Q: The target is YvoA, a bacterial helix-turn-helix transcriptional repressor, possibly just one domain of it: MKARYKGIVDQFAEAIRNGEIAPGTRLPTHRHLSAQEHISLATATRVYSELEAMGLVSGETGRGTFVRERSLPAGHGVDQQTVATDVLDPEF

The starting binder is a nanobody, numbered sequentially along its chain: QVQLVETGGGLVQPGGSLRLSCTASGFEIIFDAVNWVRQAPGKGLEWLSGIKGIRGRTYYADSVKGRFTISRDNAKNTLYLQMNSLQPDDTAVYFCAKAEIFDGGGISIEDLDIWGQGTQVTVSS

Folding the sequences together gives this model.
Amino acid sequence: MKARYKGIVDQFAEAIRNGEIAPGTRLPTHRHLSAQEHISLATATRVYSELEAMGLVSGETGRGTFVRERSLPAGHGVDQQTVATDVLDPEF
Amino acid sequence: QVQLVETGGGLVQPGGSLRLSCTASGFEIIFDAVNWVRQAPGKGLEWLSGIKGIRGRTYYADSVKGRFTISRDNAKNTLYLQMNSLQPDDTAVYFCAKAEIFDGGGISIEDLDIWGQGTQVTVSS
């Protein structure tokens, strides 16, 4: 597993989990990501495949890659401690 | 459509500080390269700073390095410029701007296609 690929996956995952990239957001195309990050198209594809395997994004053939709606209708954001502590049940 | 709107300009005394904001719509700043540029009265455009990509790499013109800090709040789709130690020479209209398409560049003034309306900063006693 290549270090640059892993670093980009981690940055995307963190941004999705902390809400910097909202559910439903369309990610850059594989070609744009490749150019933006100075990586091969194959590496860009692996980045998105890894994010999909982590349950963070979903690919729609011919339409692009999108950030998943977290825990469909449950909406708890269980993996986002900030959401659980800051929004749903703050200590008053 | 793609828009950039600057706010936070005003009158400030020499040595003072000011933070500008640029709210983006129609695109996600985390997947783009967004810049601050200024135009002093009677002068040309001067590129100041840019931030780009998922990793948020930052770039500064030598003229402002150490005094100005670019940052962004990706969740709010907002770009900031913190300006410290302001001097009368910093008096200008400040713009945020981007290239139409981010493909790895977009940190050079000749690449900038989309501009906000600008916000006036005046540094005076």

Where does it sit?

A: On a patch of helices and loops, where the target's hydrophobic Phe12, Ile21, Leu27 and Pro28 lie near its polar Gln36 and Glu37. Every structure and outcome here is computed rather than measured.

Q: Asp32Glu + Gly105Asp edits CDR1 and CDR3 residues with no steady target contact. Is this variant predicted to improve on its parent, the starting design?

A: Yes, and it becomes the parent. The pose shifts, and Glu32 hydrogen-bonds to target His32, plausibly through its longer reach. Asp105 makes no steady contact, but the edits' contributions cannot be separated.

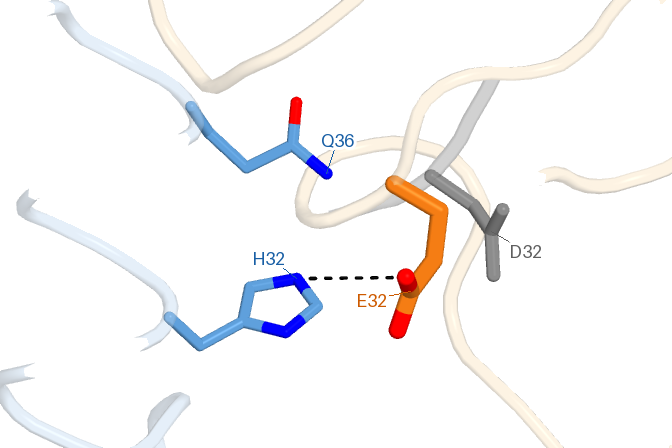
Asp32Glu near target His32 and Gln36, with the old side chain gray, the new orange and target residues blue. The close-ups each come from a single predicted structure, whose polar contacts are dashed; the text counts only contacts that most of the models share.

Q: In CDR2, Gly53 grazes target Gln36 and Glu37, while Arg55 lies against Ile8 and salt-bridges Glu37. How does Gly53Ala + Arg55Ile stack up?

A: Far behind in predicted binding. Ala53 meets target Gln36, but Ile55 only skims the surface, and two hydrogen bonds elsewhere disappear. The added methyl or the branched isoleucine may displace the loop.

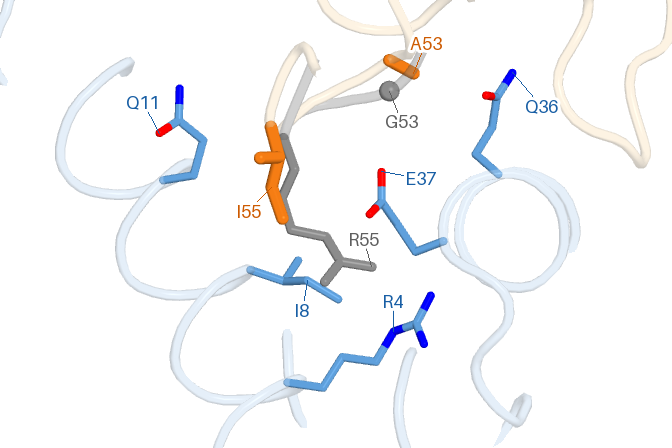
Gly53Ala + Arg55Ile near target Ile8, Gln36 and Glu37.

Q: Glu32Asn + Arg55Leu replaces the partners of target His32 and Glu37. Should it count as a gain?

A: No, predicted binding is about neutral, so the parent stays. Asn32 loses the hydrogen bond, while Leu55 keeps contact with target Ile8. The salt bridge appears dispensable.

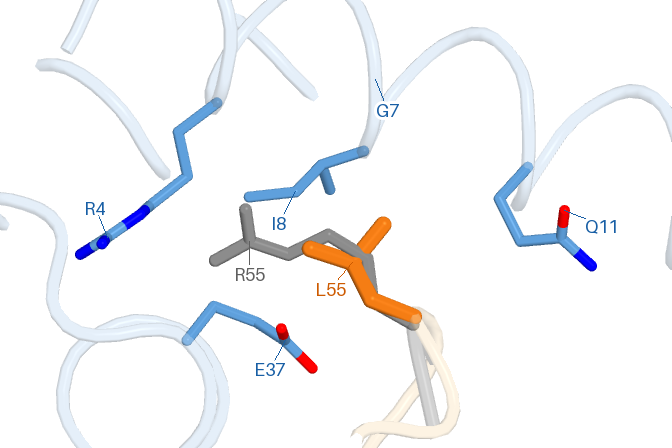
Arg55Leu near target Ile8 and Glu37.

Q: Lys52 hydrogen-bonds to target His38, and Ile54 nestles against Gln11, Phe12 and Glu37. Is Lys52Thr + Ile54Lys a downgrade?

A: Yes, a large predicted downgrade, with no reliable placement on the target. Burying a charge beside target Phe12 is one plausible cost.

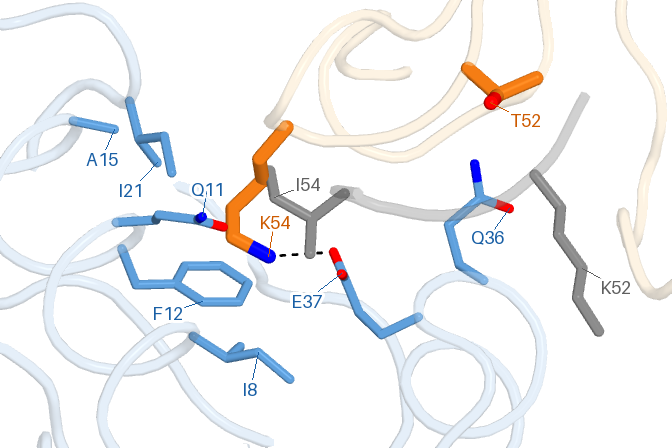
Lys52Thr + Ile54Lys near target Gln11, Phe12 and Glu37.

Q: Glu32Tyr + Ile54Tyr puts rings at the positions touching target His32 and Phe12. Any binding penalty?

A: Yes, a heavy predicted penalty. No convincing complex emerges, perhaps because tyrosine is too bulky at one or both positions.

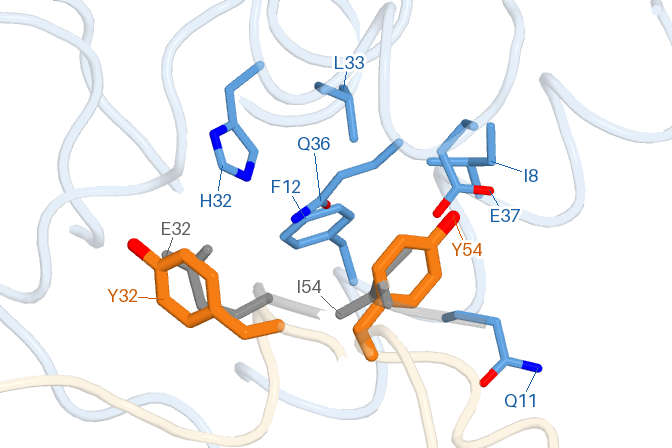
Glu32Tyr + Ile54Tyr near target Phe12 and His32.

Q: Arg55Leu + Arg57Ser + Thr58Ile removes the salt bridge to target Glu37 and changes two CDR2 residues without steady contacts. Is an improvement predicted?

A: Yes, and all three edits carry forward. In a shifted pose, Leu55 rests against target Gly7, Ile8, Gln11 and Glu37, and binder Lys52 and Glu100 gain hydrogen bonds to Gln36. Leucine probably suits this helix face, though its earlier neutral showing suggests the accompanying edits matter.

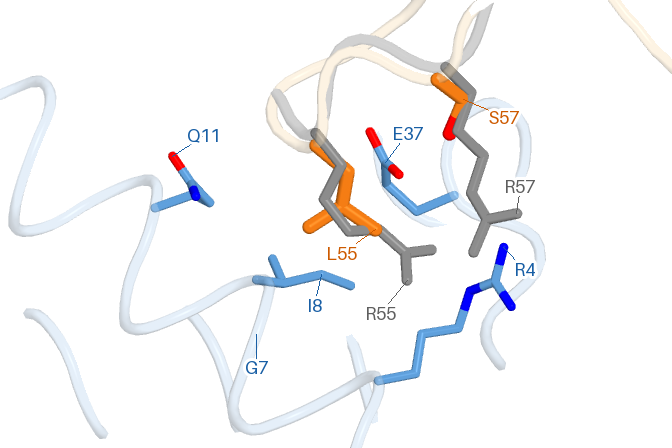
Arg55Leu + Arg57Ser near target Gly7, Ile8 and Gln11.

Q: Ile54Val + Leu55Ala trims the side chains covering target Phe12 and Ile8. How does it compare with the parent?

A: It is predicted to fall far behind. Val54 retains most contacts, but Ala55 hardly reaches the target, suggesting too little hydrophobic surface is buried.

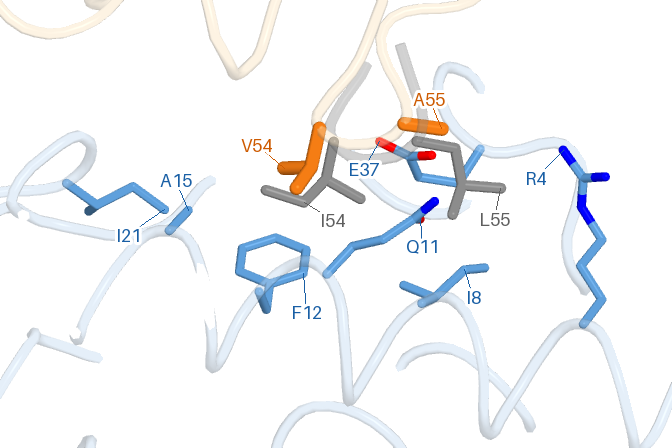
Ile54Val + Leu55Ala near target Ile8, Gln11 and Phe12.

Q: Glu32Ala + Ile54Val shortens the partners of target His32 and Phe12. Does it gain binding?

A: No, predicted binding drops sharply. The hydrogen bond from position 32 goes, and Val54 and Leu55 no longer press against target Glu37. Either shortening could be responsible.

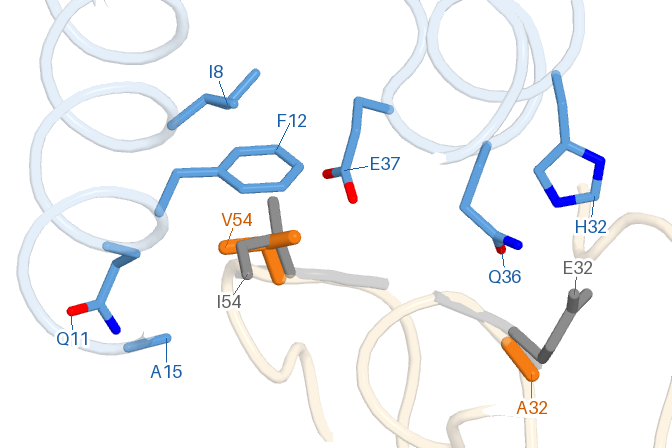
Glu32Ala + Ile54Val near target Phe12, His32 and Glu37.

Q: Binder Phe31 sits among target Phe12, Ile21, Thr25, Leu27 and Pro28, while Lys52 hydrogen-bonds to Gln36 and His38. Is Phe31Tyr + Lys52Leu a downgrade?

A: Yes, a severe one in the prediction, which leaves the pose uncertain. A hydroxyl may fit that hydrophobic pocket poorly, and leucine cannot make lysine's side-chain hydrogen bonds.

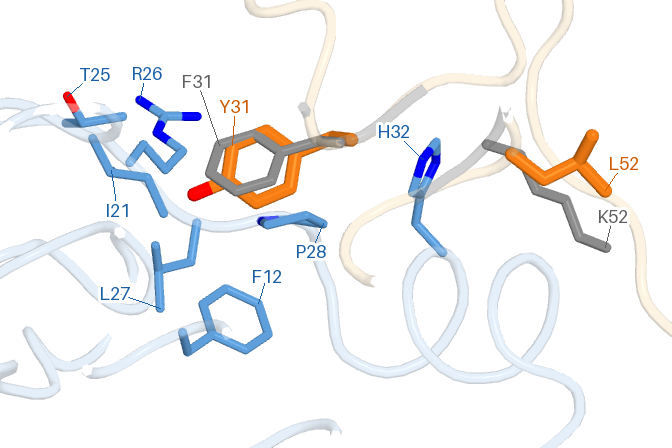
Phe31Tyr + Lys52Leu, laid onto the parent's pose, near target Phe12, Ile21 and Leu27.

Q: Ile54 touches target Phe12, Glu100 has a backbone hydrogen bond with Gln36, and Phe102 brushes His38. Any penalty from Ile54Phe + Glu100Asn + Phe102Leu?

A: Yes, a large predicted one. Phe54 reaches target Ala15 and Leu102 meets His32, but binder positions 32, 52 and 100 lose hydrogen bonds. New backbone bonds form too, so the contacts do not readily explain the drop.

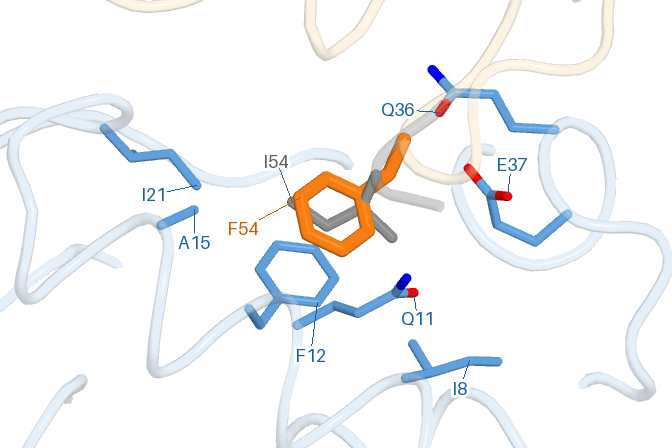
Ile54Phe near target Gln11, Phe12 and Ala15.

Q: Phe31Thr + Glu32Tyr changes the ring in the pocket and the partner of target His32. Is it predicted to be an improvement?

A: No, a long step backward, without a dependable pose. Threonine probably leaves the pocket underfilled, and Tyr32 may add to the cost.

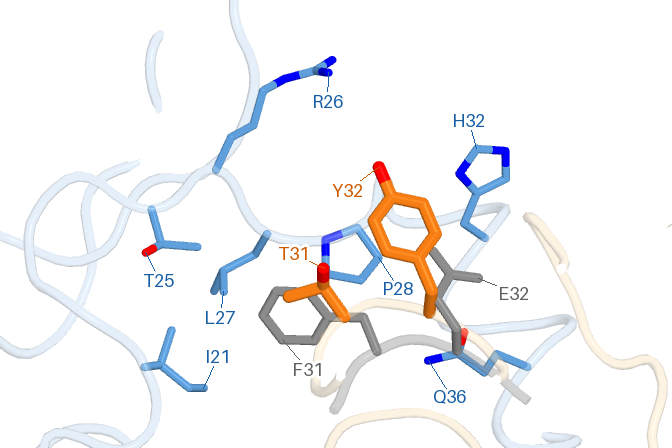
Phe31Thr + Glu32Tyr near target Ile21, Pro28 and His32.

Q: Glu28 and Ile101 lightly touch target Thr25 and Gln36, respectively, and Leu55 covers the helix around Ile8. Where does Glu28Ile + Leu55Gly + Ile101Ser stand?

A: Behind the parent in predicted binding. Ile28 settles against target Thr25, but Gly55 and Ser101 offer little contact. Losing leucine's packing likely outweighs the gain.

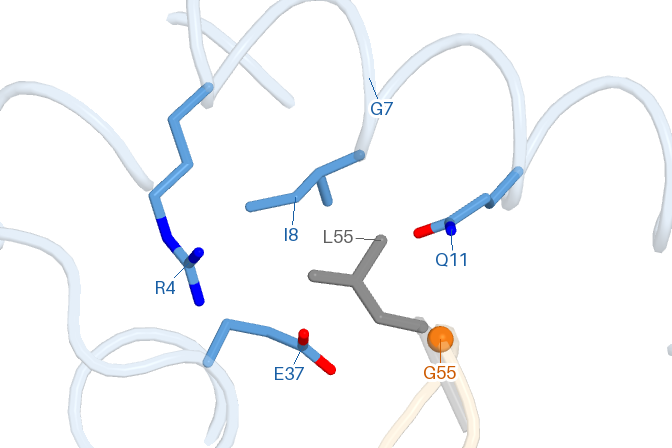
Leu55Gly near target Gly7, Ile8 and Gln11.

Q: In CDR3, Ile101 only grazes target Gln36, and Leu112 has no steady contact. Does Ile101Pro + Leu112Phe gain binding?

A: Yes, it gains predicted binding and becomes the parent. Pro101 fits against target His32, Ala35 and Gln36, and binder Phe31 adds a backbone hydrogen bond to Gln36, although Lys52 and Leu55 shed some contacts. Proline may hold the loop in a suitable shape. Phe112 makes no steady contact but could help indirectly.

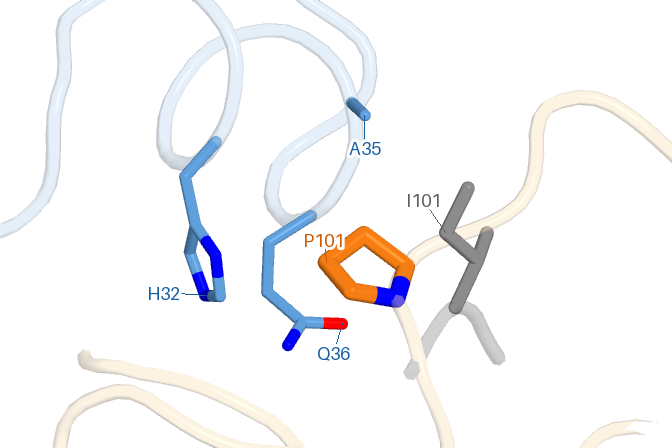
Ile101Pro near target His32, Ala35 and Gln36.

Q: Lys52 now contacts target Gln36 and His38, and Leu55 lies on Gly7 and Ile8. Should Lys52Asp + Leu55His be considered a downgrade?

A: Yes, a major predicted downgrade. His55 hydrogen-bonds to target Gln11 and Glu37, but leucine's packing and the His38 bond vanish. Asp52 may also be repelled by Glu37.

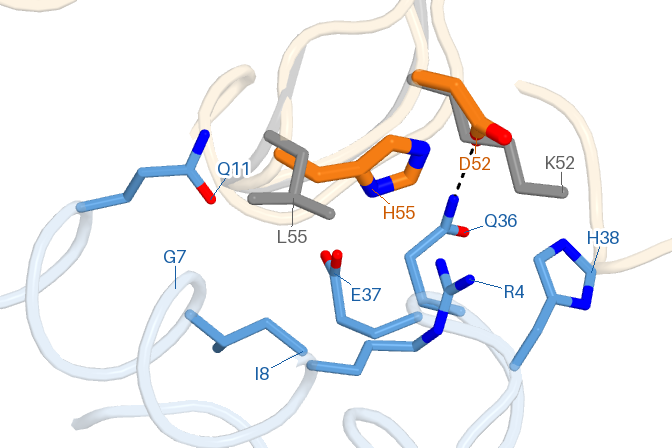
Lys52Asp + Leu55His near target Ile8, Glu37 and His38.

Q: Phe31 and Ile54 both lean on target Phe12, while Ala33 brushes Gln36. Any penalty from Phe31Asn + Ala33Gly + Ile54Tyr?

A: Yes, a steep predicted penalty, and the binder cannot be placed confidently. Both hydrophobic contacts are probably disrupted, and glycine may loosen CDR1.

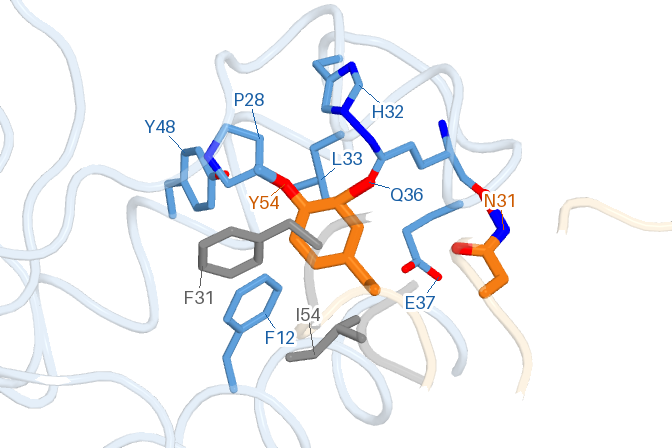
Phe31Asn + Ile54Tyr near target Phe12, Pro28 and Glu37.

Q: Phe31Ser + Ile54Met replaces those same neighbors of target Phe12. Do the predictions show an improvement?

A: No, a big step backward, with no trustworthy pose. Methionine remains hydrophobic, so small, polar serine is the likelier cause, though neither edit is isolated.

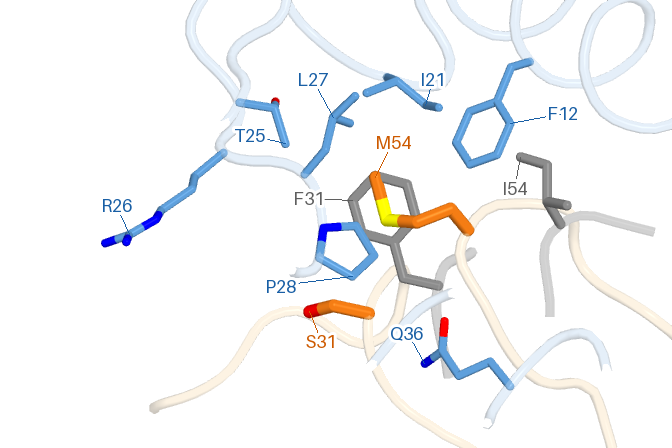
Phe31Ser + Ile54Met near target Phe12, Ile21 and Leu27.

Q: Glu28 skims target Thr25, and Glu32 hydrogen-bonds to His32. How does Glu28Ser + Glu32Ser stack up?

A: Far behind, as modelled. Ser32 makes a backbone hydrogen bond with target Gln36, but the His32 bond is lost, as is binder Asn74's bond to Glu20. Serine may be too short to hold CDR1 in position.

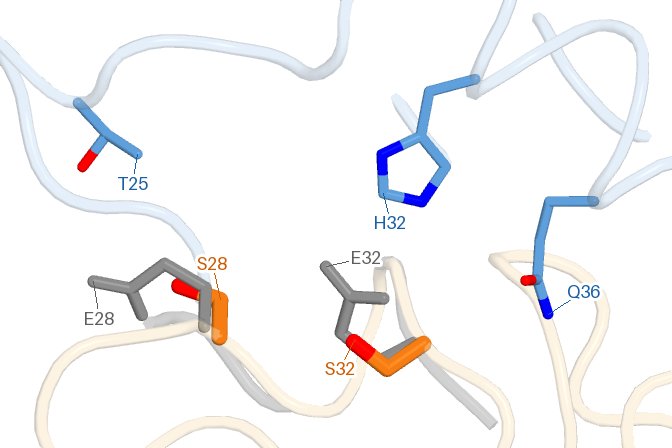
Glu28Ser + Glu32Ser near target Thr25, His32 and Gln36.

Q: Which design comes out best overall?

A: The one carrying Asp32Glu + Arg55Leu + Arg57Ser + Thr58Ile + Ile101Pro + Gly105Asp + Leu112Phe. It has a confidently modelled interface and is predicted to bind far better than the start: QVQLVETGGGLVQPGGSLRLSCTASGFEIIFEAVNWVRQAPGKGLEWLSGIKGILGSIYYADSVKGRFTISRDNAKNTLYLQMNSLQPDDTAVYFCAKAEPFDGDGISIEDFDIWGQGTQVTVSS

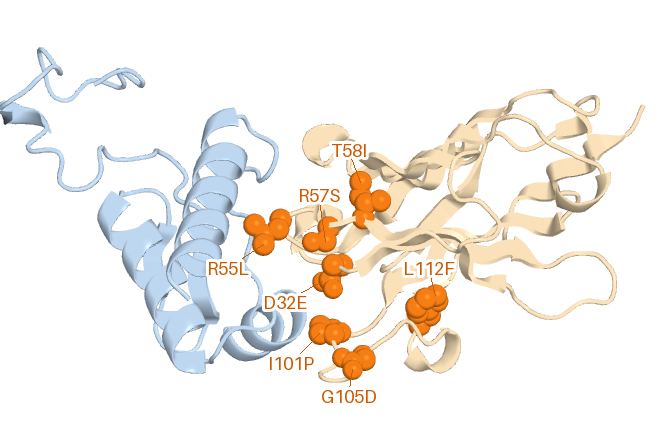
The final complex, with the target pale blue, the binder pale orange and side chains that differ from the start as orange spheres.

Q: What does this target want from a binder?

A: The predictions favor a closely fitted hydrophobic center: binder Phe31 in the pocket formed by target Phe12, Ile21, Leu27 and Pro28, Ile54 against Gln11 and Phe12, and Leu55 over Gly7 and Ile8. Binder Ile30 extends the packing to target Ile21, and a compact Pro101 to His32, Ala35 and Gln36.

Around that center they favor hydrogen bonds, from binder Glu32 to target His32, Lys52 to His38, and framework Asn74 to Glu20.

They disfavor variants that replace Phe31, Ile54 or Lys52, shrink position 55 to alanine or glycine, or put alanine, serine or tyrosine at position 32. Because every variant combines edits, each of these preferences remains an inference.